The target is an HMA domain-containing protein from a candidate division Zixibacteria bacterium.

Target sequence: MKRLKITGMKCPECAQTIKNSLEKVDGVDSALVDLDKDEATIMFEGSGPNDEALITAVKDSGYTADVITPTSKK

Starting nanobody, numbered sequentially along the chain: QVQLQESGGGLVQPGGSLRLSCAASGSIAGIDIMGWYRQDPGKGRELVALIFSSGYLYYAGSVKGRFTISRDNAKNTVYLEMSSLKPEDTAVYYCNAETRSPTVTADDFWGQGTQVTVSS

A model of the two together, with the target as the first chain:
Amino acid sequence: MKRLKITGMKCPECAQTIKNSLEKVDGVDSALVDLDKDEATIMFEGSGPNDEALITAVKDSGYTADVITPTSKK
Amino acid sequence: QVQLQESGGGLVQPGGSLRLSCAASGSIAGIDIMGWYRQDPGKGRELVALIFSSGYLYYAGSVKGRFTISRDNAKNTVYLEMSSLKPEDTAVYYCNAETRSPTVTADDFWGQGTQVTVSS
């Protein structure tokens, strides 16, 4: 999976618009947009979507996204 | 620091069932997402199922309808109940946990893996 921090998302309609845009990106199986956390989670099989494509999809919807980078811990 | 311990793997015939367990310990209050990945030798890890702190569930298309993810919060344990197992489900299964991300980084923890073998 990939996770995005989303800025400017303030309402359920915003979350649905962002979800719809993210799910159109090549390689995305589904997206979960969480208004309370200001996050989207991108679920996929295989190599998955390009990070820049995800960021662009959110930007084209009128919002800002940053990729959340997982730091593996032992 | 989070530690994840998988159990429940083994050898089973096609059509059989197994239940995997993943017990979480340590600083677990910050965990937001837990799930299962699986890996064949020489390949990358593939997402199988996720359970979110909100209760939302995700299943990969290849396992939907056959696998069930659940959580027992009292035991801090996540389960993967696998039914109608196929030889294609043969893999090492890894438990994963990711923390909440107040910024643009999150901590990512993995178990050691448990082998599931489906063989006729």

All structures and binding effects here are computed predictions, and none has been measured.

Q: What does L50W in the nanobody's CDR2 do?

A: It is predicted to be severely damaging, so the starting sequence remains the working design. L50 rests against the target's M1 and M43, whereas the tryptophan variant cannot be placed reliably on the target. The large ring probably overfills a space that suits leucine.

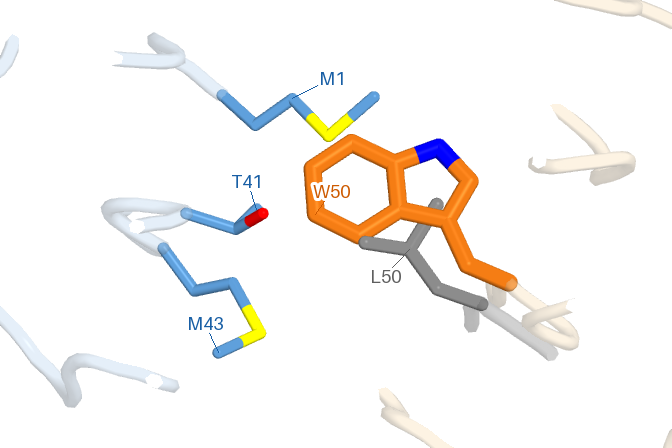
L50W beside M1, T41 and M43, with the old side chain in gray, the new one in orange and target residues in blue. Here and below, any dashes link polar atoms that lie close in one sampled model; the text goes by what most predictions agree on, which may be fewer bonds.

Q: How does Y58M, also in CDR2, fare?

A: Computed binding goes down sharply, and the substitution is dropped. Y58 lies against the target's D29 and M43 and hydrogen-bonds to D29. Methionine keeps hydrophobic character but has neither ring nor hydroxyl, which may explain why no dependable complex emerges.

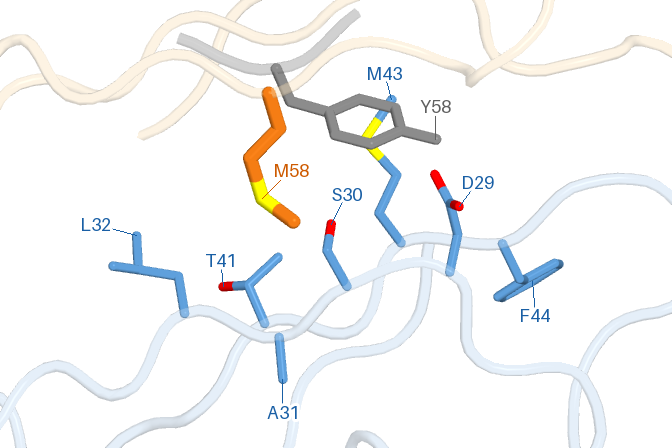
Y58M with target residues including D29 and M43.

Q: What about Y56H in the same loop?

A: It comes out ahead in the prediction and joins the working design. Histidine leans on the target's L32 just as tyrosine did. A smaller, more polar ring evidently can serve here, though the contacts do not explain the gain.

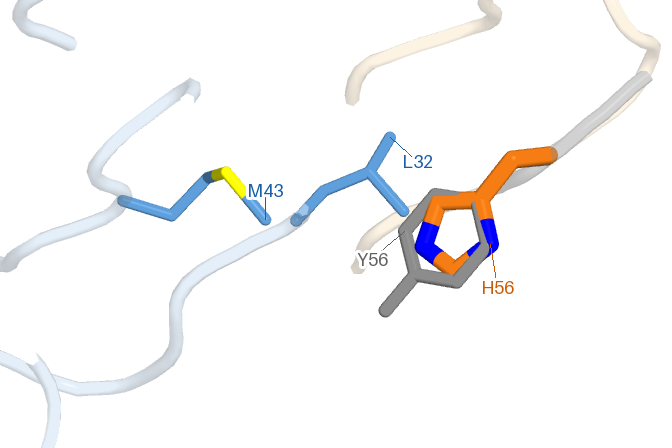
Y56H near the target's L32 and M43.

Q: What happens with E98K in CDR3?

A: The charge reversal is predicted to diminish binding greatly and is not kept. E98 touches the target's M1 and forms a salt bridge with R3. Lysine touches both, but replaces an attractive charge pair with two positive groups, the likely cause. The nanobody's Y37 also loses its hydrogen bond to M1's backbone, and new bonds from CDR3 to the target's T71 do not compensate.

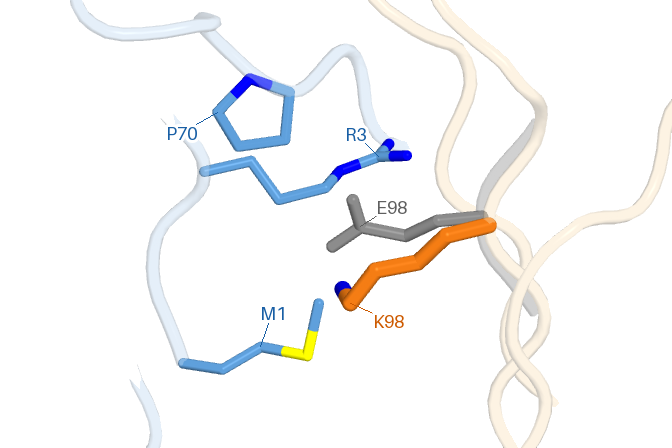
E98K with the target's M1, R3 and P70.

Q: How does T105Y in CDR3 compare?

A: It falls behind in the prediction, leaving the working design unchanged. T105 only grazes the target's I68 and T69, while tyrosine settles against T69. The closer contact brings no benefit, and the reason for the loss is unclear.

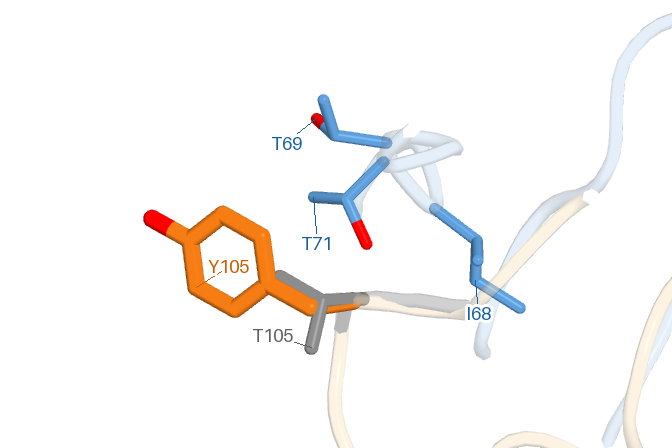
T105Y beside the target's I68, T69 and T71.

Q: What comes of combining Y58M in CDR2 with N96D, A106S and F109L in CDR3?

A: The set is predicted to be highly damaging and is discarded. No trustworthy binding arrangement is found. In the working design, N96 brushes the target's M1, A106 makes backbone hydrogen bonds with T69 and T71, and F109 rests on K73. Y58M was already very costly alone, so this round says little about the other substitutions.

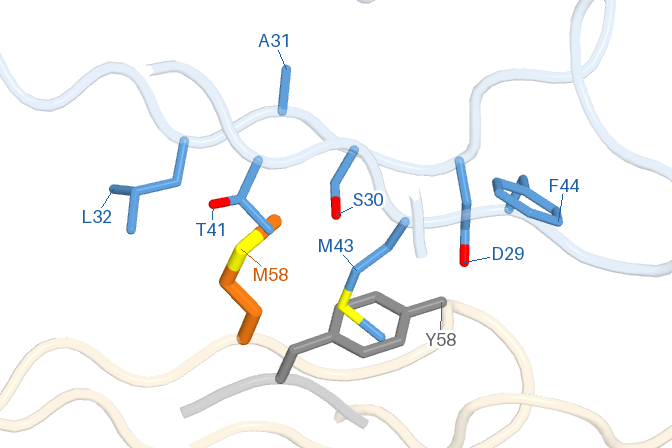
Y58M with surrounding target residues, among them D29, L32 and M43.

Q: What is the effect of V104I in CDR3?

A: It is predicted to be tolerated, with essentially no change, and valine stays. Both residues hydrogen-bond to the target's T69 from backbone to backbone. That bond does not involve the side chain, which may be why an extra methyl group matters so little.

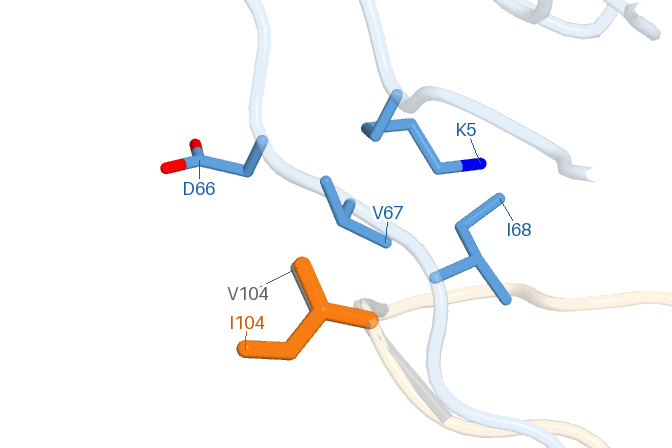
V104I near the target's K5, D66, V67 and I68.

Q: And D108E, further along CDR3?

A: This substitution is predicted to boost binding and is carried forward. Glutamate preserves the contact with the target's P70 and the backbone bonds with T71 and K73, and adds contact and a hydrogen bond with S72. Its longer reach plausibly helps. Elsewhere, the nanobody's E98 now touches P70, although A106 loses its backbone bond with T69.

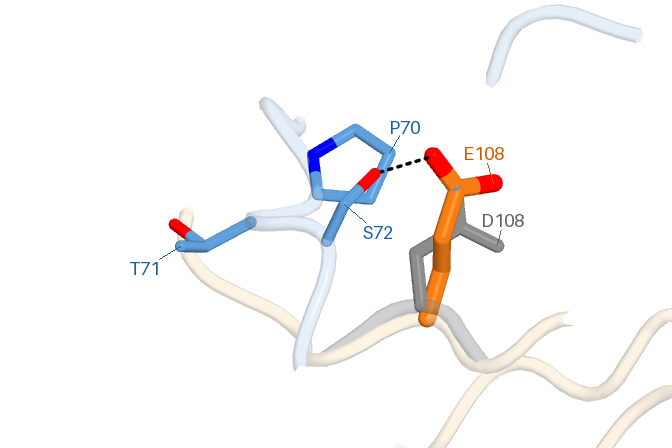
D108E alongside the target's P70, T71 and S72.

Q: How do F52W and S53V in CDR2 fare together with T103H and A106K in CDR3?

A: They come out far behind in the prediction, and none is kept. W52 retains phenylalanine's contacts with the target's L32 and T41 and adds M43, while K106 gains a salt bridge with E39 and touches I68 and P70. However, V53 cannot make serine's hydrogen bond to the target's K37, and H103 loses threonine's faint contact with K5 and I68. In CDR1, D32 and I33 both let go of the target's R3. These losses may outweigh the gains, but no single substitution can be blamed.

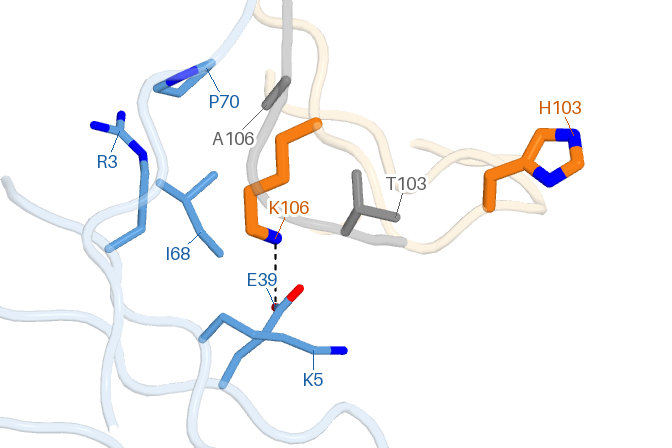
A106K and T103H with the target's R3, K5, E39, I68 and P70.

Q: What follows from H56Y, E98D, T103E and V104I together?

A: Computed binding drops steeply, so the working design stands. Y56 still meets the target's L32, and I104 still bonds to T69. D98 keeps M1 but loses P70 and the salt bridge with R3, perhaps because aspartate is too short. E103 only skims the target's I68, and the nanobody's S101 loses its backbone bond to K5. Several of these changes could contribute.

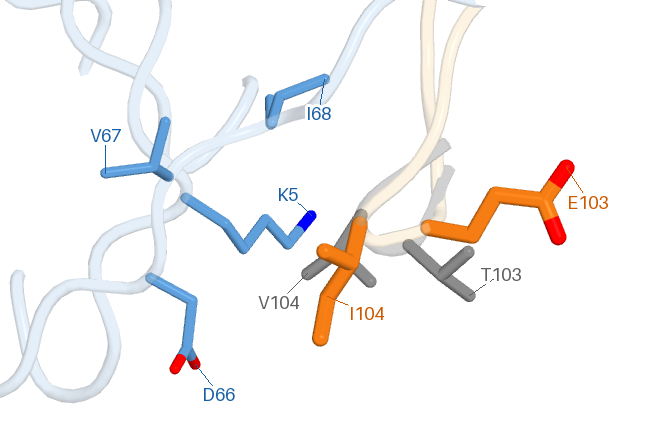
V104I and T103E beside the target's K5, D66, V67 and I68.

Q: What about D32M in CDR1, combined with Y58H, V104L and F109D?

A: This combination is predicted to diminish binding severely and is set aside. The variant has no reliable placement on the target. Methionine cannot form D32's salt bridges with the target's R3 and K37, and histidine may fall short of Y58's contacts with D29 and M43. Aspartate also removes the ring that F109 lays against the target's K73. V104L is chemically milder, but the effects cannot be separated.

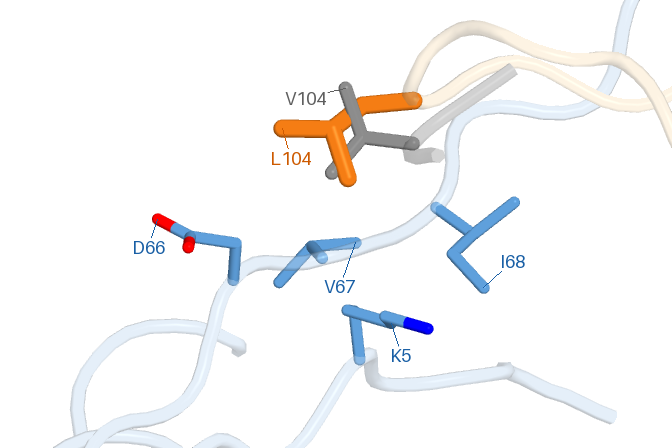
V104L with the target's K5, D66, V67 and I68.

Q: How does the design respond to D32E and I33Y in CDR1, plus P102T and A106D in CDR3?

A: Computed binding goes down by a wide margin, and all are dropped. E32 keeps the salt bridge with the target's R3 but not K37, and Y33 keeps M1 but not R3. T102 loses proline's light touch on K5. D106 gains a bridge with R3, contact with I68 and a backbone bond with T69, yet the nanobody's L50, S53 and E98 lose their contacts with M43, K37 and M1, respectively. A new charge pair seems insufficient when established contacts loosen around it.

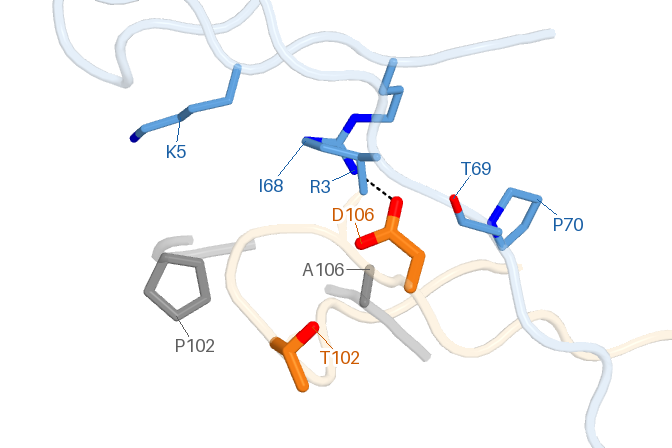
A106D and P102T near the target's R3, K5, I68, T69 and P70.

Q: What does T103E do alone?

A: It is predicted to be strongly damaging, and threonine stays. T103 only brushes the target's K5 and I68, and glutamate holds no lasting contact. The neighboring S101 loses its hold on both residues, while the nanobody's S53 loses its bond to K37. Repulsion from the target's nearby D66 could be unsettling the loop. This substitution may also account for much of its earlier combination's loss.

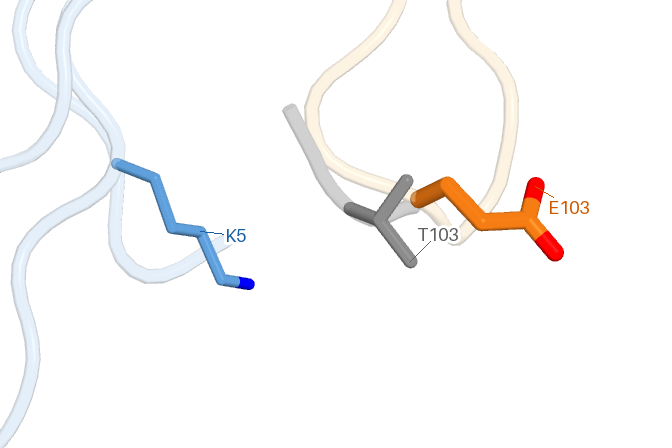
T103E and the target's K5.

Q: What is the result of H56Y in CDR2 with T99R, P102G and T103R in CDR3?

A: The set is predicted to be advantageous and becomes part of the working design. R103 forms a salt bridge with the target's D66, and the unchanged R100 now lies against R3 and E39, pairing with E39's charge. Y56 keeps the contact with L32. R99 and G102 have no lasting target contact, and the backbone bonds from the nanobody's positions 99 and 101 to R3 and K5 disappear, as does S53's bond to K37.

Glycine may let the loop rearrange to make the new charge pairs. An arginine at 103 suiting D66 would also fit glutamate's poor showing there, but the credit belongs to the whole set.

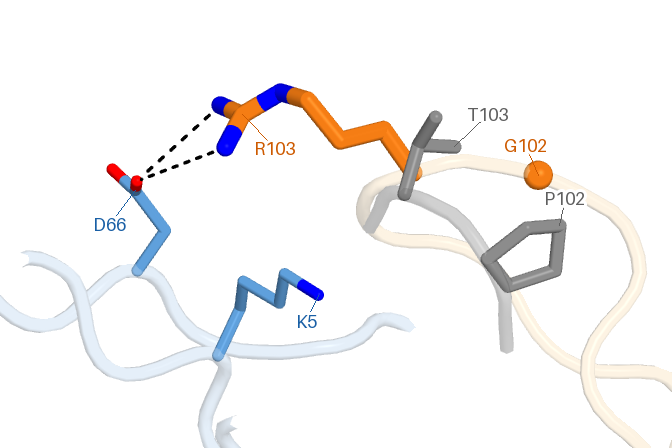
T103R and P102G with the target's K5 and D66.

Q: How do D32N, L50F, Y56F and A106G fare as a group?

A: They land far behind in the prediction and are not adopted. No convincing complex is modelled. N32 lacks the charge that pairs with the target's R3 and K37, and F50 may crowd M1 and M43, as suspected for tryptophan. F56 retains a ring for the target's L32, while G106 could loosen the backbone that bonds with T69 and T71. Their individual roles remain unresolved.

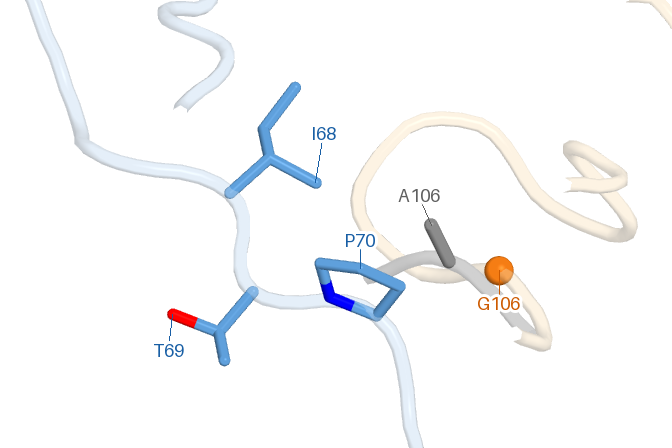
A106G beside the target's I68, T69 and P70.

Q: What happens with D107Q in CDR3?

A: Computed binding goes down, so aspartate stays. D107 lies against the target's K73, whereas glutamine merely grazes T71. The nanobody's E108 and F109 also lose their hold on K73, although A106 gains a bond to T71. A short acidic side chain may help keep that lysine against the loop.

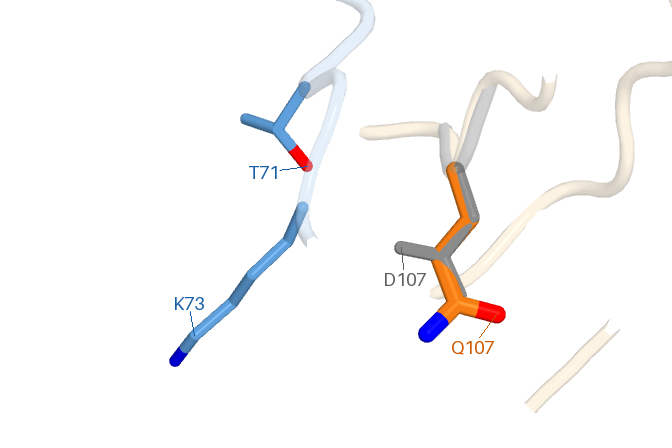
D107Q with the target's T71 and K73.

Q: And D107G at the same position?

A: Glycine is predicted to be very damaging and is likewise dropped. It makes no lasting target contact, and the nanobody's I33 loses R3 while Y37 and L50 lose M1. New CDR2 contacts with the target's S30 and M43 do not make up for this. Removing the side chain and freeing the backbone may shift how the whole nanobody sits.

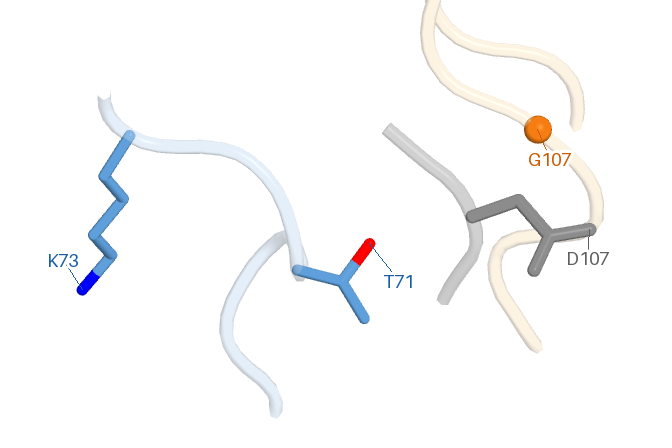
D107G with the target's T71 and K73.

Q: What do R100W, R103K, E108G and F109Q do together in CDR3?

A: They are predicted to diminish binding substantially, and the working design is retained. W100 touches and hydrogen-bonds with the target's K37 and E39, but cannot replace arginine's salt bridge with E39. K103, though still positive, loses the bridge with D66. G108 gives up P70 and the backbone bonds with T71 and K73, and Q109 also leaves K73. The loop regains backbone bonds to the target's R3 and K5, but the combined losses probably dominate.

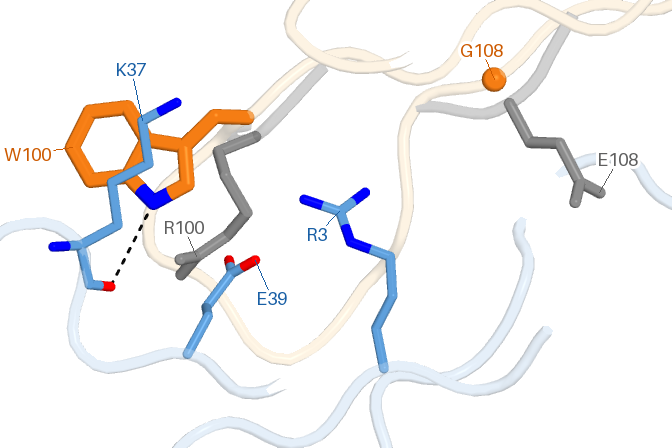
R100W and E108G near the target's R3, K37 and E39, with the old binder laid onto the new pose.

Q: What comes of F52Y and S53A in CDR2 with E98M and D107Y in CDR3?

A: Computed binding falls heavily, and none is carried forward. The variant's position on the target is uncertain. Y52 adds a hydroxyl where phenylalanine meets the target's L32 and T41, and A53 replaces a serine now only grazing K37. M98 and Y107 remove the acids facing R3 and K73. Earlier rounds make those two plausible culprits, though neither is isolated here.

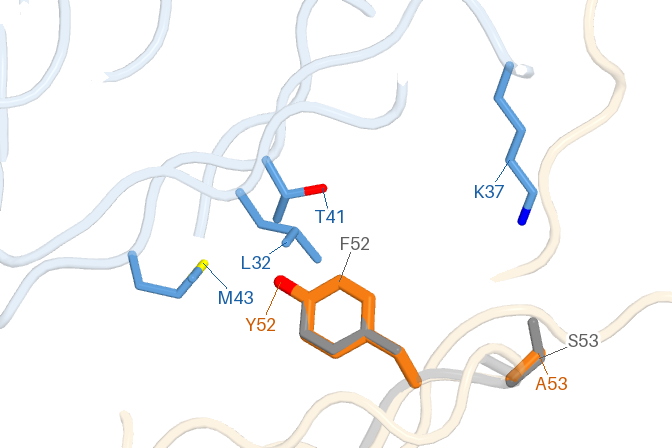
F52Y and S53A near the target's L32, K37, T41 and M43, with the variant laid onto the earlier design's pose.

The best design overall comes from round 14. It differs from the start by T99R, P102G, T103R and D108E, with position 56 back to tyrosine. It comes out far ahead of the start in the prediction, with a confidently modelled interface.

Final sequence: QVQLQESGGGLVQPGGSLRLSCAASGSIAGIDIMGWYRQDPGKGRELVALIFSSGYLYYAGSVKGRFTISRDNAKNTVYLEMSSLKPEDTAVYYCNAERRSGRVTADEFWGQGTQVTVSS

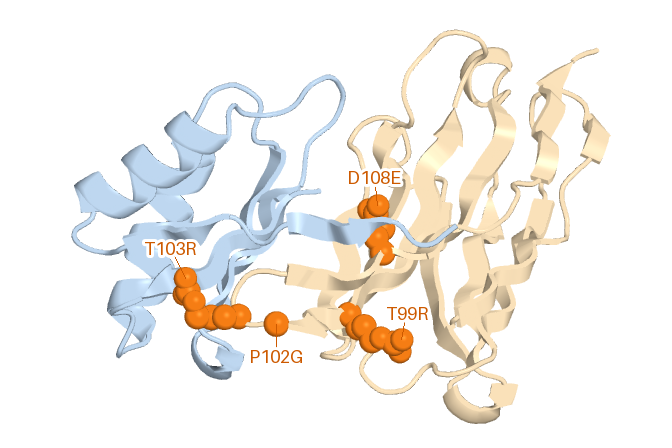
The whole final complex, with the target in pale blue, the binder in pale orange and side chains that differ from the start as orange spheres.

Against this target, the predictions favor a fitted hydrophobic surface over M1, L32, T41 and M43. The nanobody supplies it with I33, L47, L50 and F52, plus tyrosine or histidine at 56. Y58 adds a ring and a hydrogen bond to the target's D29. Tryptophan at 50 and methionine at 58 are best avoided.

They also favor matched charges: the nanobody's D32 facing R3 and K37, E98 facing R3, and D107 beside K73. Arginines at 100 and 103 pair with the target's E39 and D66, although their benefit is seen only in combination. Avoid lysine at 98, glutamate at 103, and glutamine or glycine at 107.

Finally, the predictions favor keeping the backbone of CDR3 positions 104, 106 and 108 hydrogen-bonded along the target's T69, T71 and K73. Valine or isoleucine serves at 104, glutamate is preferred to aspartate at 108, and F109 rests against K73, while tyrosine at 105 adds contact but lowers computed binding.